Design review of a minibinder against a jacalin-like lectin domain protein

The target was a jacalin-like lectin domain protein from Mycena albidolilacea.

Target sequence: MTLHGGNGGEPFDDGTGGSVRPRLSAIIVRYGWRLDFIQCQYDDGTFTQGHGGEGGQEQVFQLLPDEHIVSISGRSADEVDGIQFTTNTGRQSPYFGGSGGNAFVDPAPQGMRLYSFRGRSAARVDALAPNWV

Starting binder sequence: NKKRSKDEMSEEELRKLRKIFNEILNFFISGQSEAKASGDKESAEKFKKMAQAMFGLRLASNKTDSIKEQKKLIEKFKKEVEEILK

Predicted structure:
């Protein structure tokens, strides 16, 4: 599916898990005027690789025990300017990033939830898309 | 800036430290994945615990620019890793 952002950086794809699929428990971001870094944490204590750089400020978006992410929205152009998460209970994360770029909404297909990300990154997150499962 | 205290790390120093922490964390994550794939459950568990410890260090490190505090956090992390590897 379509990546949000541009063509800079190097590609990554954290995949949709193997035969065992732990529950997504947190998303770690760094941000400033743009989205600088993204990484997922799971309830078995494992992580995806971190993607992006060391700029901006770090924040962890913790999911409650019965929460999963059903929509990702944000802004993007040549890079990902910012991102926001919406859970199945309607709770939203803070908006992580700046005001540049163009708005996007990427809702989960019916009955699916966020597992991880794919995209492109270098010093920041150049492009991003959800891996729905 | 002239007003930064002796105990404050500069933004450049903090970025370098953060880069090291991210590299170590990614190394532990890769180690866990490789050990799991090879069926080495003991090593996979150790790498998972070390990744969790490194993540804890990174989170705490983000909250301070104090050199003294950063050193305390790193020493705590070192002791945690030593215990995991026993």
């Amino acid at each position: 599916m379509t990546l949000h952002g541009g063509n800079g950086g190097e590609p990554f794809d954290d995949g949709t898990g193997g035969s065992v699929r732990p529950r997504l428990s947190a998303i770690i971001v760094r941000y400033g005027w743009r989205l600088d870094f993204i990484q997922c944490q799971y309830d078995d204590g494992t992580f995806t690789q971190g993607h992006g750089g060391e700029g901006g400020q770090e924040q962890v978006f913790q999911l409650l025990p019965d929460e999963h992410i059903v929509s990702i929205s944000g802004r993007s152009a040549d890079e990902v300017d910012g991102i926001q998460f919406t859970t199945n209970t309607g709770r939203q994360s803070p908006y992580f990033g700046g005001s540049g770029g163009n708005a996007f909404v990427d809702p989960a297909p019916q009955g699916m939830r966020l597992y991880s990300f794919r995209g492109r990154s270098a010093a920041r997150v150049d492009a991003l898309a959800p891996n729905w499962v | 800036n002239k007003k930064r205290s002796k105990d404050e790390m500069s933004e450049e120093e903090l970025r370098k430290l953060r880069k090291i922490f991210n590299e170590i964390l990614n190394f532990f994550i890769s180690g866990q994945s490789e050990a799991k794939a090879s069926g080495d459950k003991e090593s996979a568990e150790k790498f998972k615990k070390m990744a969790q410890a490194m993540f804890g260090l990174r989170l705490a490190s983000n909250k301070t620019d104090s050199i003294k505090e950063q050193k305390k956090l790193i020493e705590k992390f070192k002791k945690e890793v030593e215990e995991i590897l026993k």

Every structure and effect described here came from a computed prediction of the interface, not from measurement.

Trial 1 made the change p.Arg18Glu in the first helix of the starting design, the initial baseline. Binder Arg18 lay against target Arg30, despite their like charges, and against target Glu54, whose backbone it hydrogen-bonded. The modelled interface deteriorated sharply, and the variant could not be placed reliably. Glutamate might have seemed a better partner for Arg30, but arginine's reach and hydrogen-bond donors probably mattered more than the repulsion.

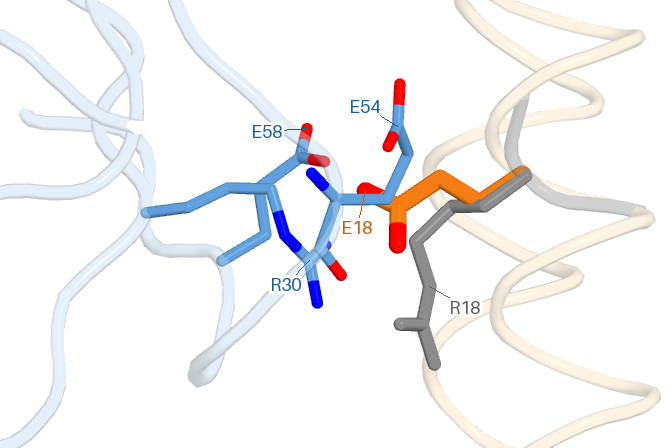
The p.Arg18Glu variant laid onto the baseline pose, with the old side chain gray, the new one orange, and target Arg30, Glu54 and Glu58 blue. Throughout, dashed lines are the polar contacts of just the one model drawn; the discussion ignores those that don't recur across predictions.

Trial 2 tried p.Arg18His, replacing the same arginine beside target Arg30 and Glu54. Again the modelled interface deteriorated greatly, leaving no dependable binding geometry. Histidine can donate a hydrogen bond, but it may have been too short to reach the Glu54 backbone.

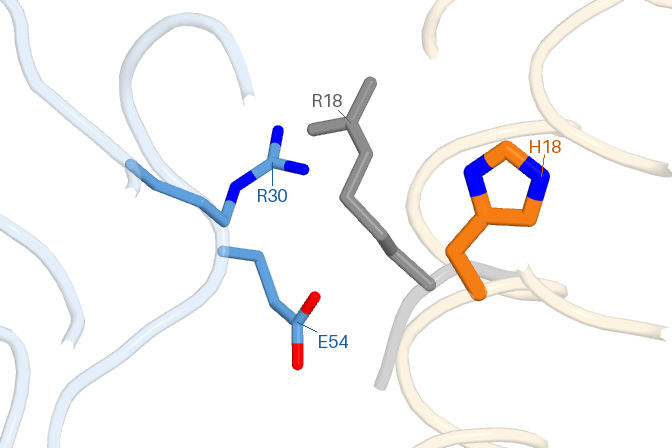
The p.Arg18His change beside target Arg30 and Glu54.

Trial 3 introduced p.Asn22Val in the first helix, where the asparagine only grazed target Phe37 and Glu54. A large deterioration of the modelled interface followed, and the binder's position became uncertain. Such light contacts did not explain so great a loss, though valine's branched, nonpolar side chain may have fitted poorly.

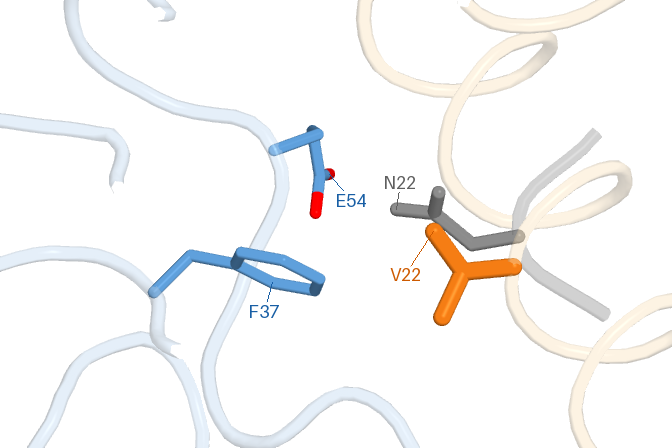
The p.Asn22Val change with target Phe37 and Glu54.

Trial 4 moved to the second helix with p.Arg58Leu. Binder Arg58 rested on target Phe37, hydrogen-bonded to target Gln39 and formed a salt bridge with target Glu58. The modelled interface deteriorated severely, and no trustworthy arrangement emerged. Leucine could supply neither polar interaction, which suggested that hydrophobic contact alone was insufficient on these target strands.

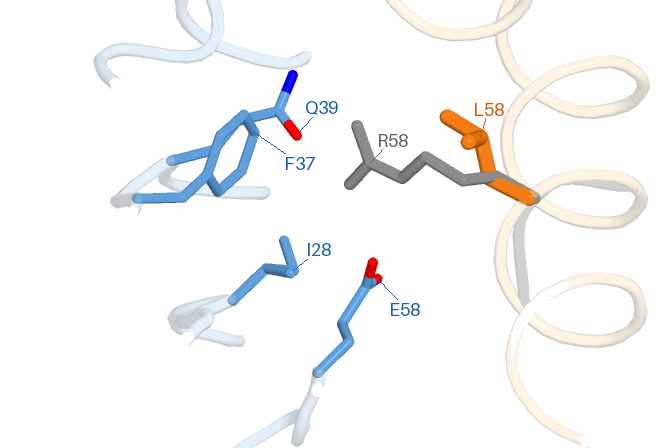
The p.Arg58Leu variant laid onto the baseline pose, with target Ile28, Phe37, Gln39 and Glu58.

Trial 5 combined p.Asn26Ser and p.Phe55Asp. In the first helix, Asn26 lay against target Gln49, hydrogen-bonded to it through its own backbone, and also bonded to the backbone of target Gly50. In the second, Phe55 covered target Ile28 and Phe47. The pair made the modelled interface deteriorate greatly, with no reliable contacts to inspect. Placing a charge on a hydrophobic patch was a plausible cause, but the two effects could not be separated.

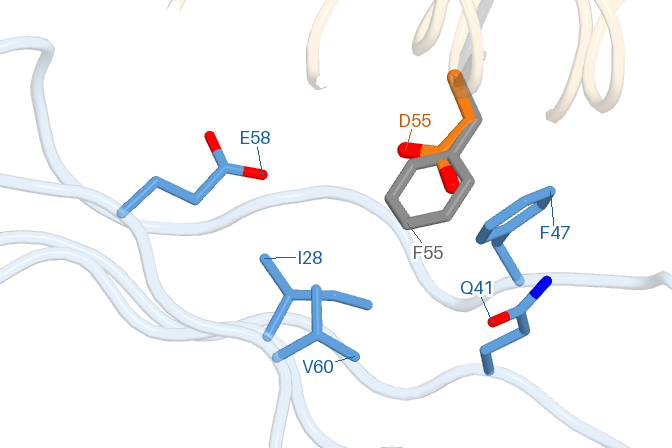
The p.Phe55Asp change laid onto the baseline pose, with target Ile28, Gln41, Phe47, Glu58 and Val60.

Trial 6 tested p.Lys48Leu in the second helix. The lysine ran along Gly45 and Thr46 in a target loop and hydrogen-bonded to the backbone of target Asp44. The modelled interface deteriorated. Leu48 kept only the Thr46 contact, so the loss probably reflected its shorter reach and the missing amino group that had bonded to the loop.

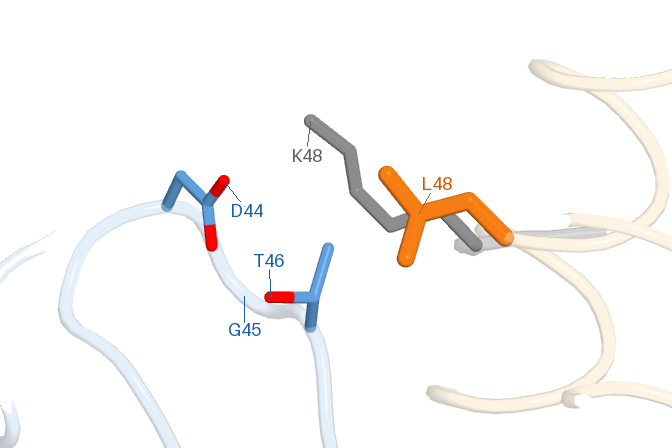
The p.Lys48Leu change beside target Asp44, Gly45 and Thr46.

Trial 7 made p.Asn26Trp, replacing the asparagine that engaged target Gln49 and the Gly50 backbone. The deterioration of the modelled interface was large, and the binder had no well-defined placement. A bulky indole probably could not reproduce the close hydrogen bonding of a small amide against this loop.

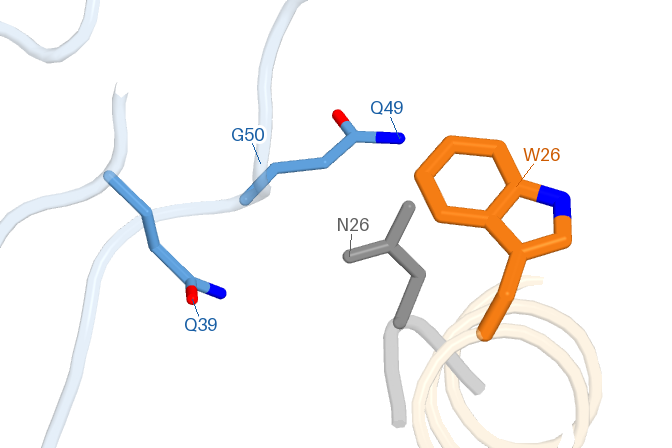
The p.Asn26Trp change with target Gln39, Gln49 and Gly50.

Trial 8 paired p.Arg58Met with p.Asn62Ser. Binder Arg58 contacted target Phe37, Gln39 and Glu58, while Asn62, one helical turn along, touched target Glu58 and hydrogen-bonded to both it and target Arg30. The modelled interface deteriorated steeply, and the new contacts could not be established. Methionine lacks the charge and serine is shorter than asparagine, so together they may have dismantled the polar network around target Glu58.

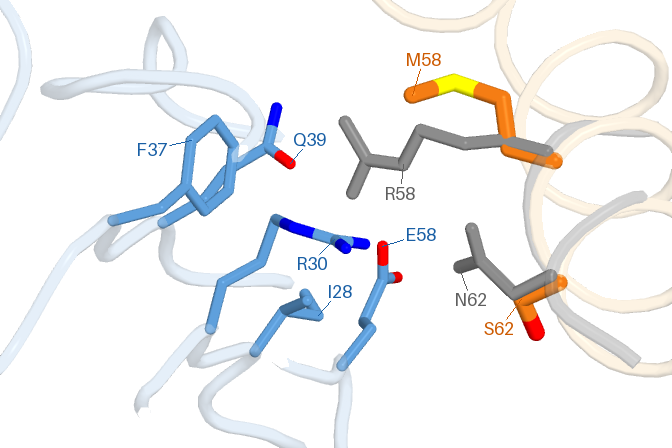
The p.Arg58Met and p.Asn62Ser changes laid onto the baseline pose, with target Ile28, Arg30, Phe37, Gln39 and Glu58.

Trial 9 applied p.Phe55Glu to the ring that sat on target Ile28 and Phe47. This made the modelled interface deteriorate greatly, and no credible pose remained. As a single change, it implicated position 55 directly: the likely cost was losing aromatic packing while pressing a carboxylate against nonpolar side chains.

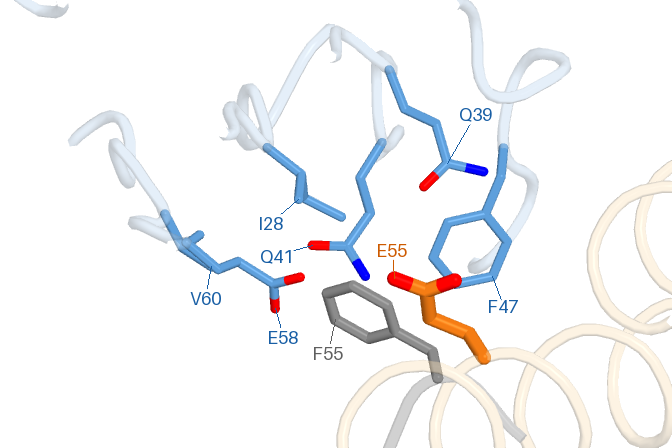
The p.Phe55Glu change among target Ile28, Gln39, Gln41, Phe47, Glu58 and Val60.

Trial 10 introduced p.Ala51Lys in the second helix, where the alanine's methyl group met target Phe47. The modelled interface deteriorated by a wide margin. The variant's placement was unresolved, but a long, charged side chain probably found little room where the helix approached the aromatic ring so closely.

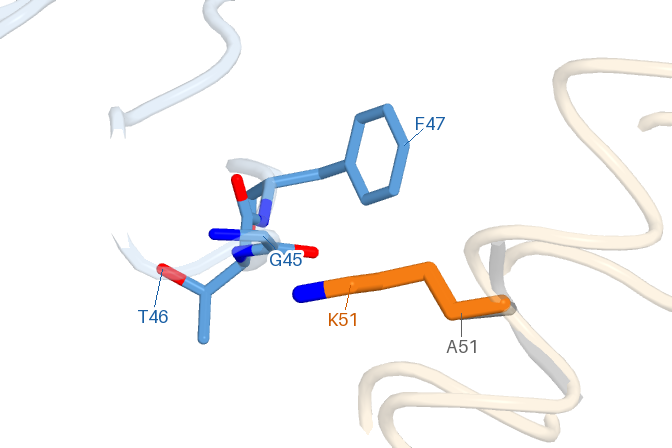
The p.Ala51Lys variant laid onto the baseline pose, with target Gly45, Thr46 and Phe47.

Trial 11 made p.Asn22Gln, lengthening the side chain that brushed target Phe37 and Glu54. The modelled interface deteriorated sharply, without a dependable pose. Keeping the amide was therefore not enough. Asparagine's exact length may have mattered, although its sparse contacts did not show why.

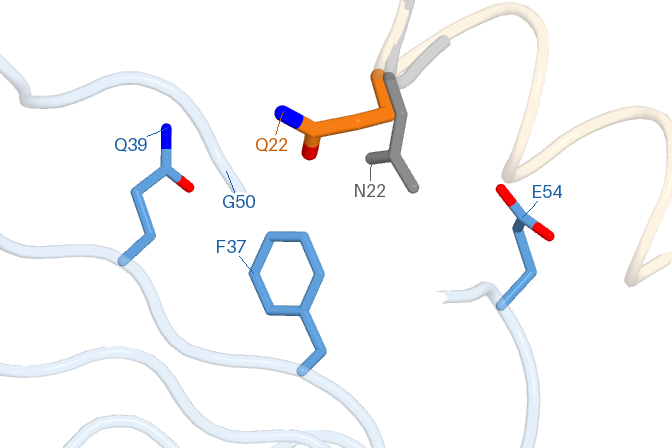
The p.Asn22Gln change with target Phe37, Gln39, Gly50 and Glu54.

Trial 12 tested p.Ile29Val in the first helix, where isoleucine lay against target Phe47, Thr48 and Gln49. The modelled interface improved greatly, and this variant became the baseline. Val29 touched the same target residues, so the contacts alone did not explain the gain. Trimming one carbon may have let the helix settle more comfortably against the loop while preserving nonpolar packing.

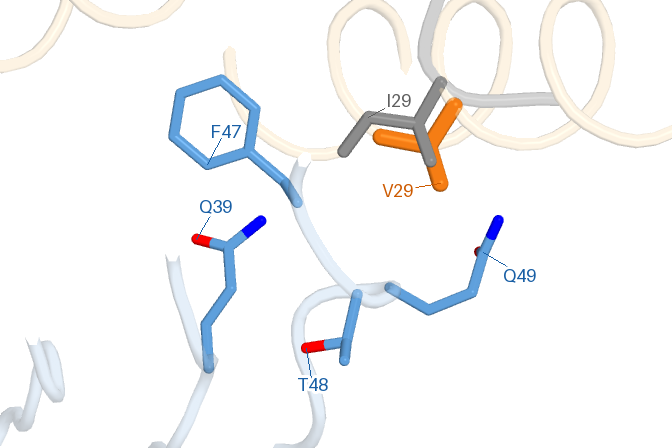
The p.Ile29Val change with target Gln39, Phe47, Thr48 and Gln49.

Trial 13 added p.Asn22Asp to the Val29 baseline, in which Asn22 lightly touched target Phe37, Gly53 and Glu54. The result was a large deterioration of the modelled interface and an uncertain binding position. Aspartate has nearly the same shape as asparagine, but its charge may have been unwelcome near Glu54. Taken with valine and glutamine, it suggested a preference for a short, neutral amide.

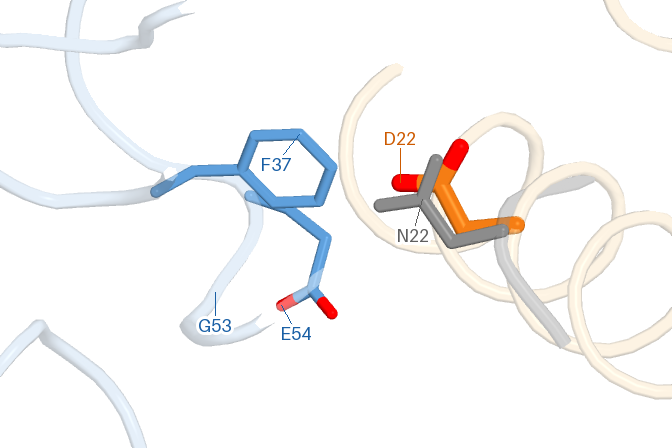
The p.Asn22Asp variant laid onto the baseline pose, with target Phe37, Gly53 and Glu54.

Trial 14 repeated p.Arg58Leu on the Val29 baseline, where the arginine still engaged target Phe37, Gln39 and Glu58. Once more the modelled interface deteriorated severely, and the binder could not be positioned with confidence. The gain at position 29 apparently could not make up for a missing salt bridge and hydrogen bond.

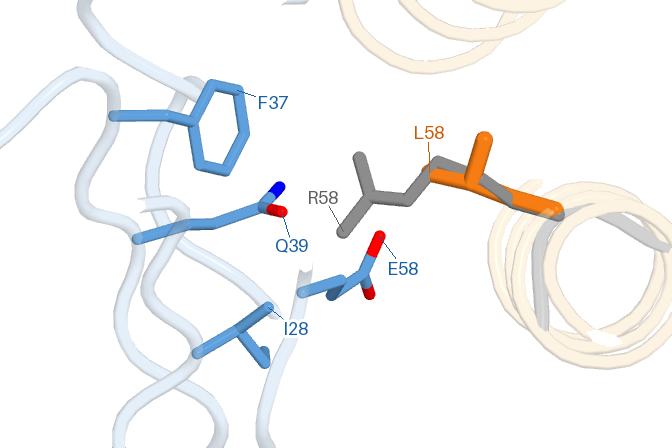
The p.Arg58Leu variant laid onto the baseline pose beside target Ile28, Phe37, Gln39 and Glu58.

Trial 15 made p.Ile24Thr at a first-helix position with no consistent target contact. The modelled interface improved, and Thr24 joined Val29 in the baseline. Threonine made no lasting contact either, leaving the gain without a direct explanation. A smaller, more polar residue might have subtly altered how the binder's helices sat together.

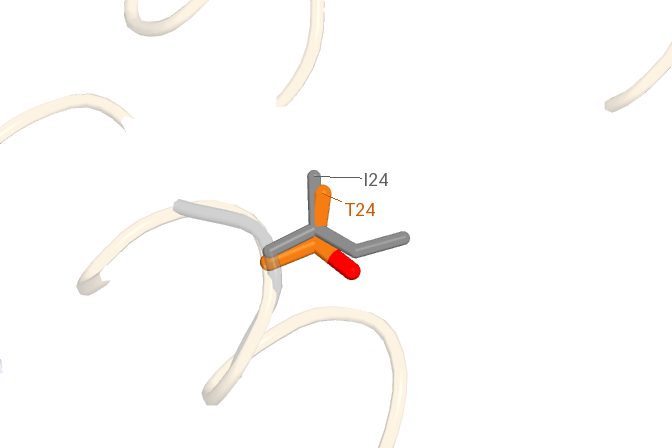
The p.Ile24Thr change, with no target residue near enough to be drawn.

Trial 16 introduced p.Arg18Gln, replacing the arginine that lay against target Arg30 and Glu54 and bonded to the latter's backbone. The modelled interface deteriorated, and the change was dropped. Gln18 still touched Glu54 but lost the backbone bond and the Arg30 contact. Elsewhere, binder Asn22 gained a hydrogen bond to Glu54, binder Val29 picked up contact with target Gln49, and binder Arg15 lost touch with Glu54. As with glutamate and histidine, removing the like-charge pairing seemed not to repay the loss of arginine's reach.

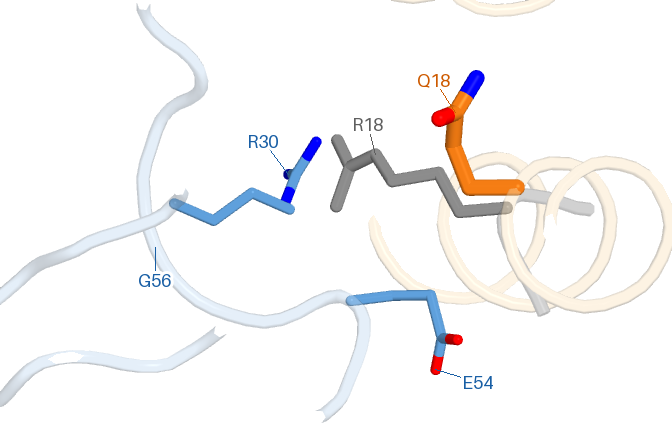
The p.Arg18Gln change with target Arg30, Glu54 and Gly56.

Trial 17 combined p.Leu25Tyr and p.Arg58Val. Leu25, in the first helix, only skimmed target Gln39, whereas binder Arg58 held target Phe37, Gln39 and Glu58. Together the changes made the modelled interface deteriorate greatly, with no convincing pose. Given the leucine results at position 58, losing the arginine could have been sufficient, so tyrosine's own effect remained unknown.

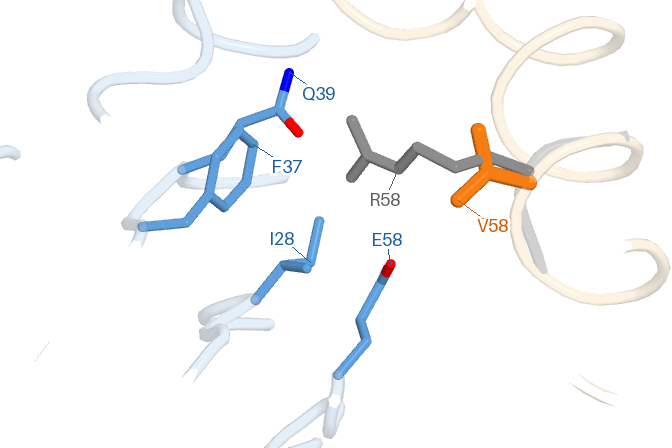
The p.Arg58Val change laid onto the baseline pose, with target Ile28, Phe37, Gln39 and Glu58.

Trial 18 paired p.Phe55Tyr with p.Asn62Lys. Binder Phe55 sat on target Ile28 and Phe47, and binder Asn62 hydrogen-bonded to target Arg30 and Glu58. The modelled interface deteriorated sharply. Tyr55 kept the ring's contacts, while Lys62 formed a salt bridge with Glu58 but placed positive charge near Arg30 and no longer bonded to it. Binder Arg18 lost its contacts with target Arg30 and Glu54, although binder Val29 gained contact with target Gln49. Crowded charges around Arg30 may have been responsible, but a cost from tyrosine's hydroxyl could not be excluded.

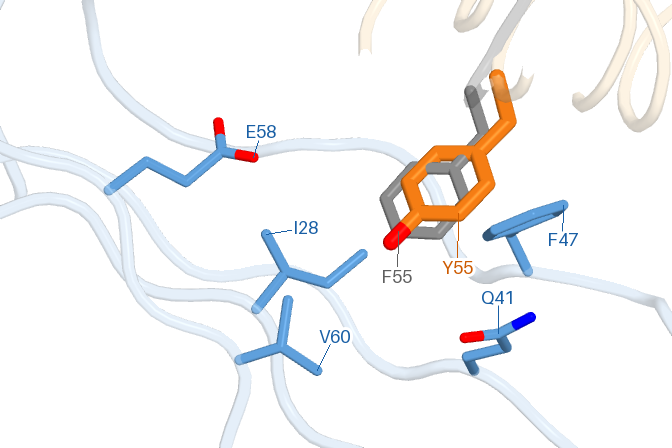
The p.Phe55Tyr change among target Ile28, Gln41, Phe47, Glu58 and Val60.

Trial 19 made p.Leu25Met and p.Gly31Gln in the first helix. Leu25 had only a glancing contact with target Gln39, and Gly31 had no regular target partner. The modelled interface improved, and both changes were carried forward. Met25 reached target Phe47, while Gln31 made no persistent contact. Flexible methionine may have extended the packing around that ring, and glutamine may have steadied the helix better than glycine, but neither was tested alone.

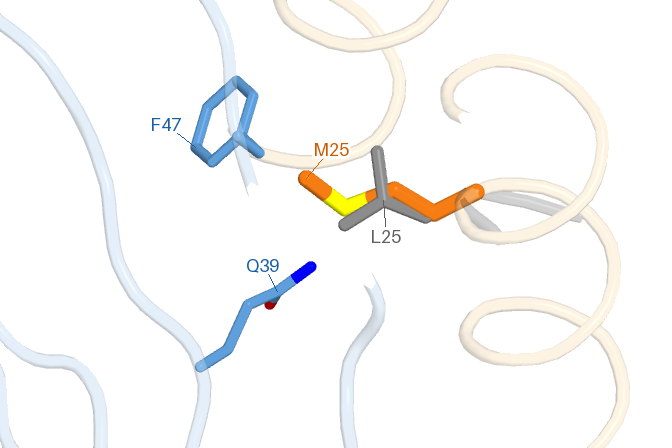
The p.Leu25Met change with target Gln39 and Phe47.

The best design overall carried p.Ile24Thr, p.Leu25Met, p.Ile29Val and p.Gly31Gln. Its modelled interface was greatly improved over the start and was predicted with confidence.

Final binder sequence: NKKRSKDEMSEEELRKLRKIFNETMNFFVSQQSEAKASGDKESAEKFKKMAQAMFGLRLASNKTDSIKEQKKLIEKFKKEVEEILK

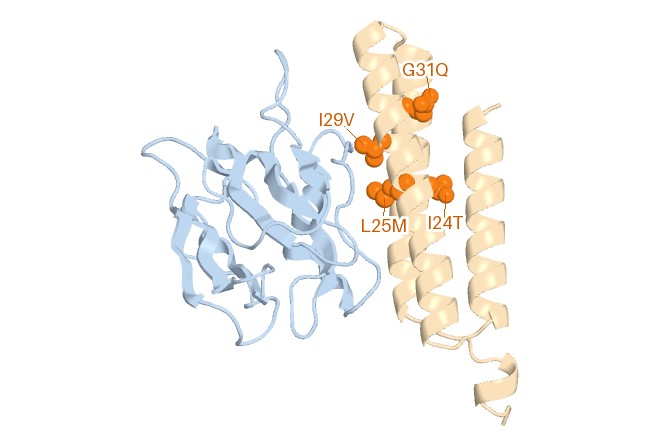
The whole final complex, with the target pale blue, the binder pale orange and the side chains that differ from the start as orange spheres.

The predictions favored a binder that surrounded target Phe47 with closely fitted nonpolar side chains: valine rather than isoleucine at 29, small Ala51, and aromatic Phe55, which also covered target Ile28. Met25 joined this cluster, though its benefit was seen only together with Gln31. Thr24 was favored without any steady contact of its own.

Around that cluster, the predictions favored keeping the binder's original polar residues. These were long Arg18 for the target Glu54 backbone, Arg58 for target Phe37, Gln39 and Glu58, and Lys48 for the target Asp44 backbone. Short amides were preferred at 26, against target Gln49 and Gly50, and at 22, despite its faint contacts. Asn62 bridged target Arg30 and Glu58, although it was only ever changed in pairs. The predictions argued against charge at binder positions 51 and 55, bulk at 26, shorter replacements for Arg18, Lys48 or Arg58, and even conservative substitutes for Asn22.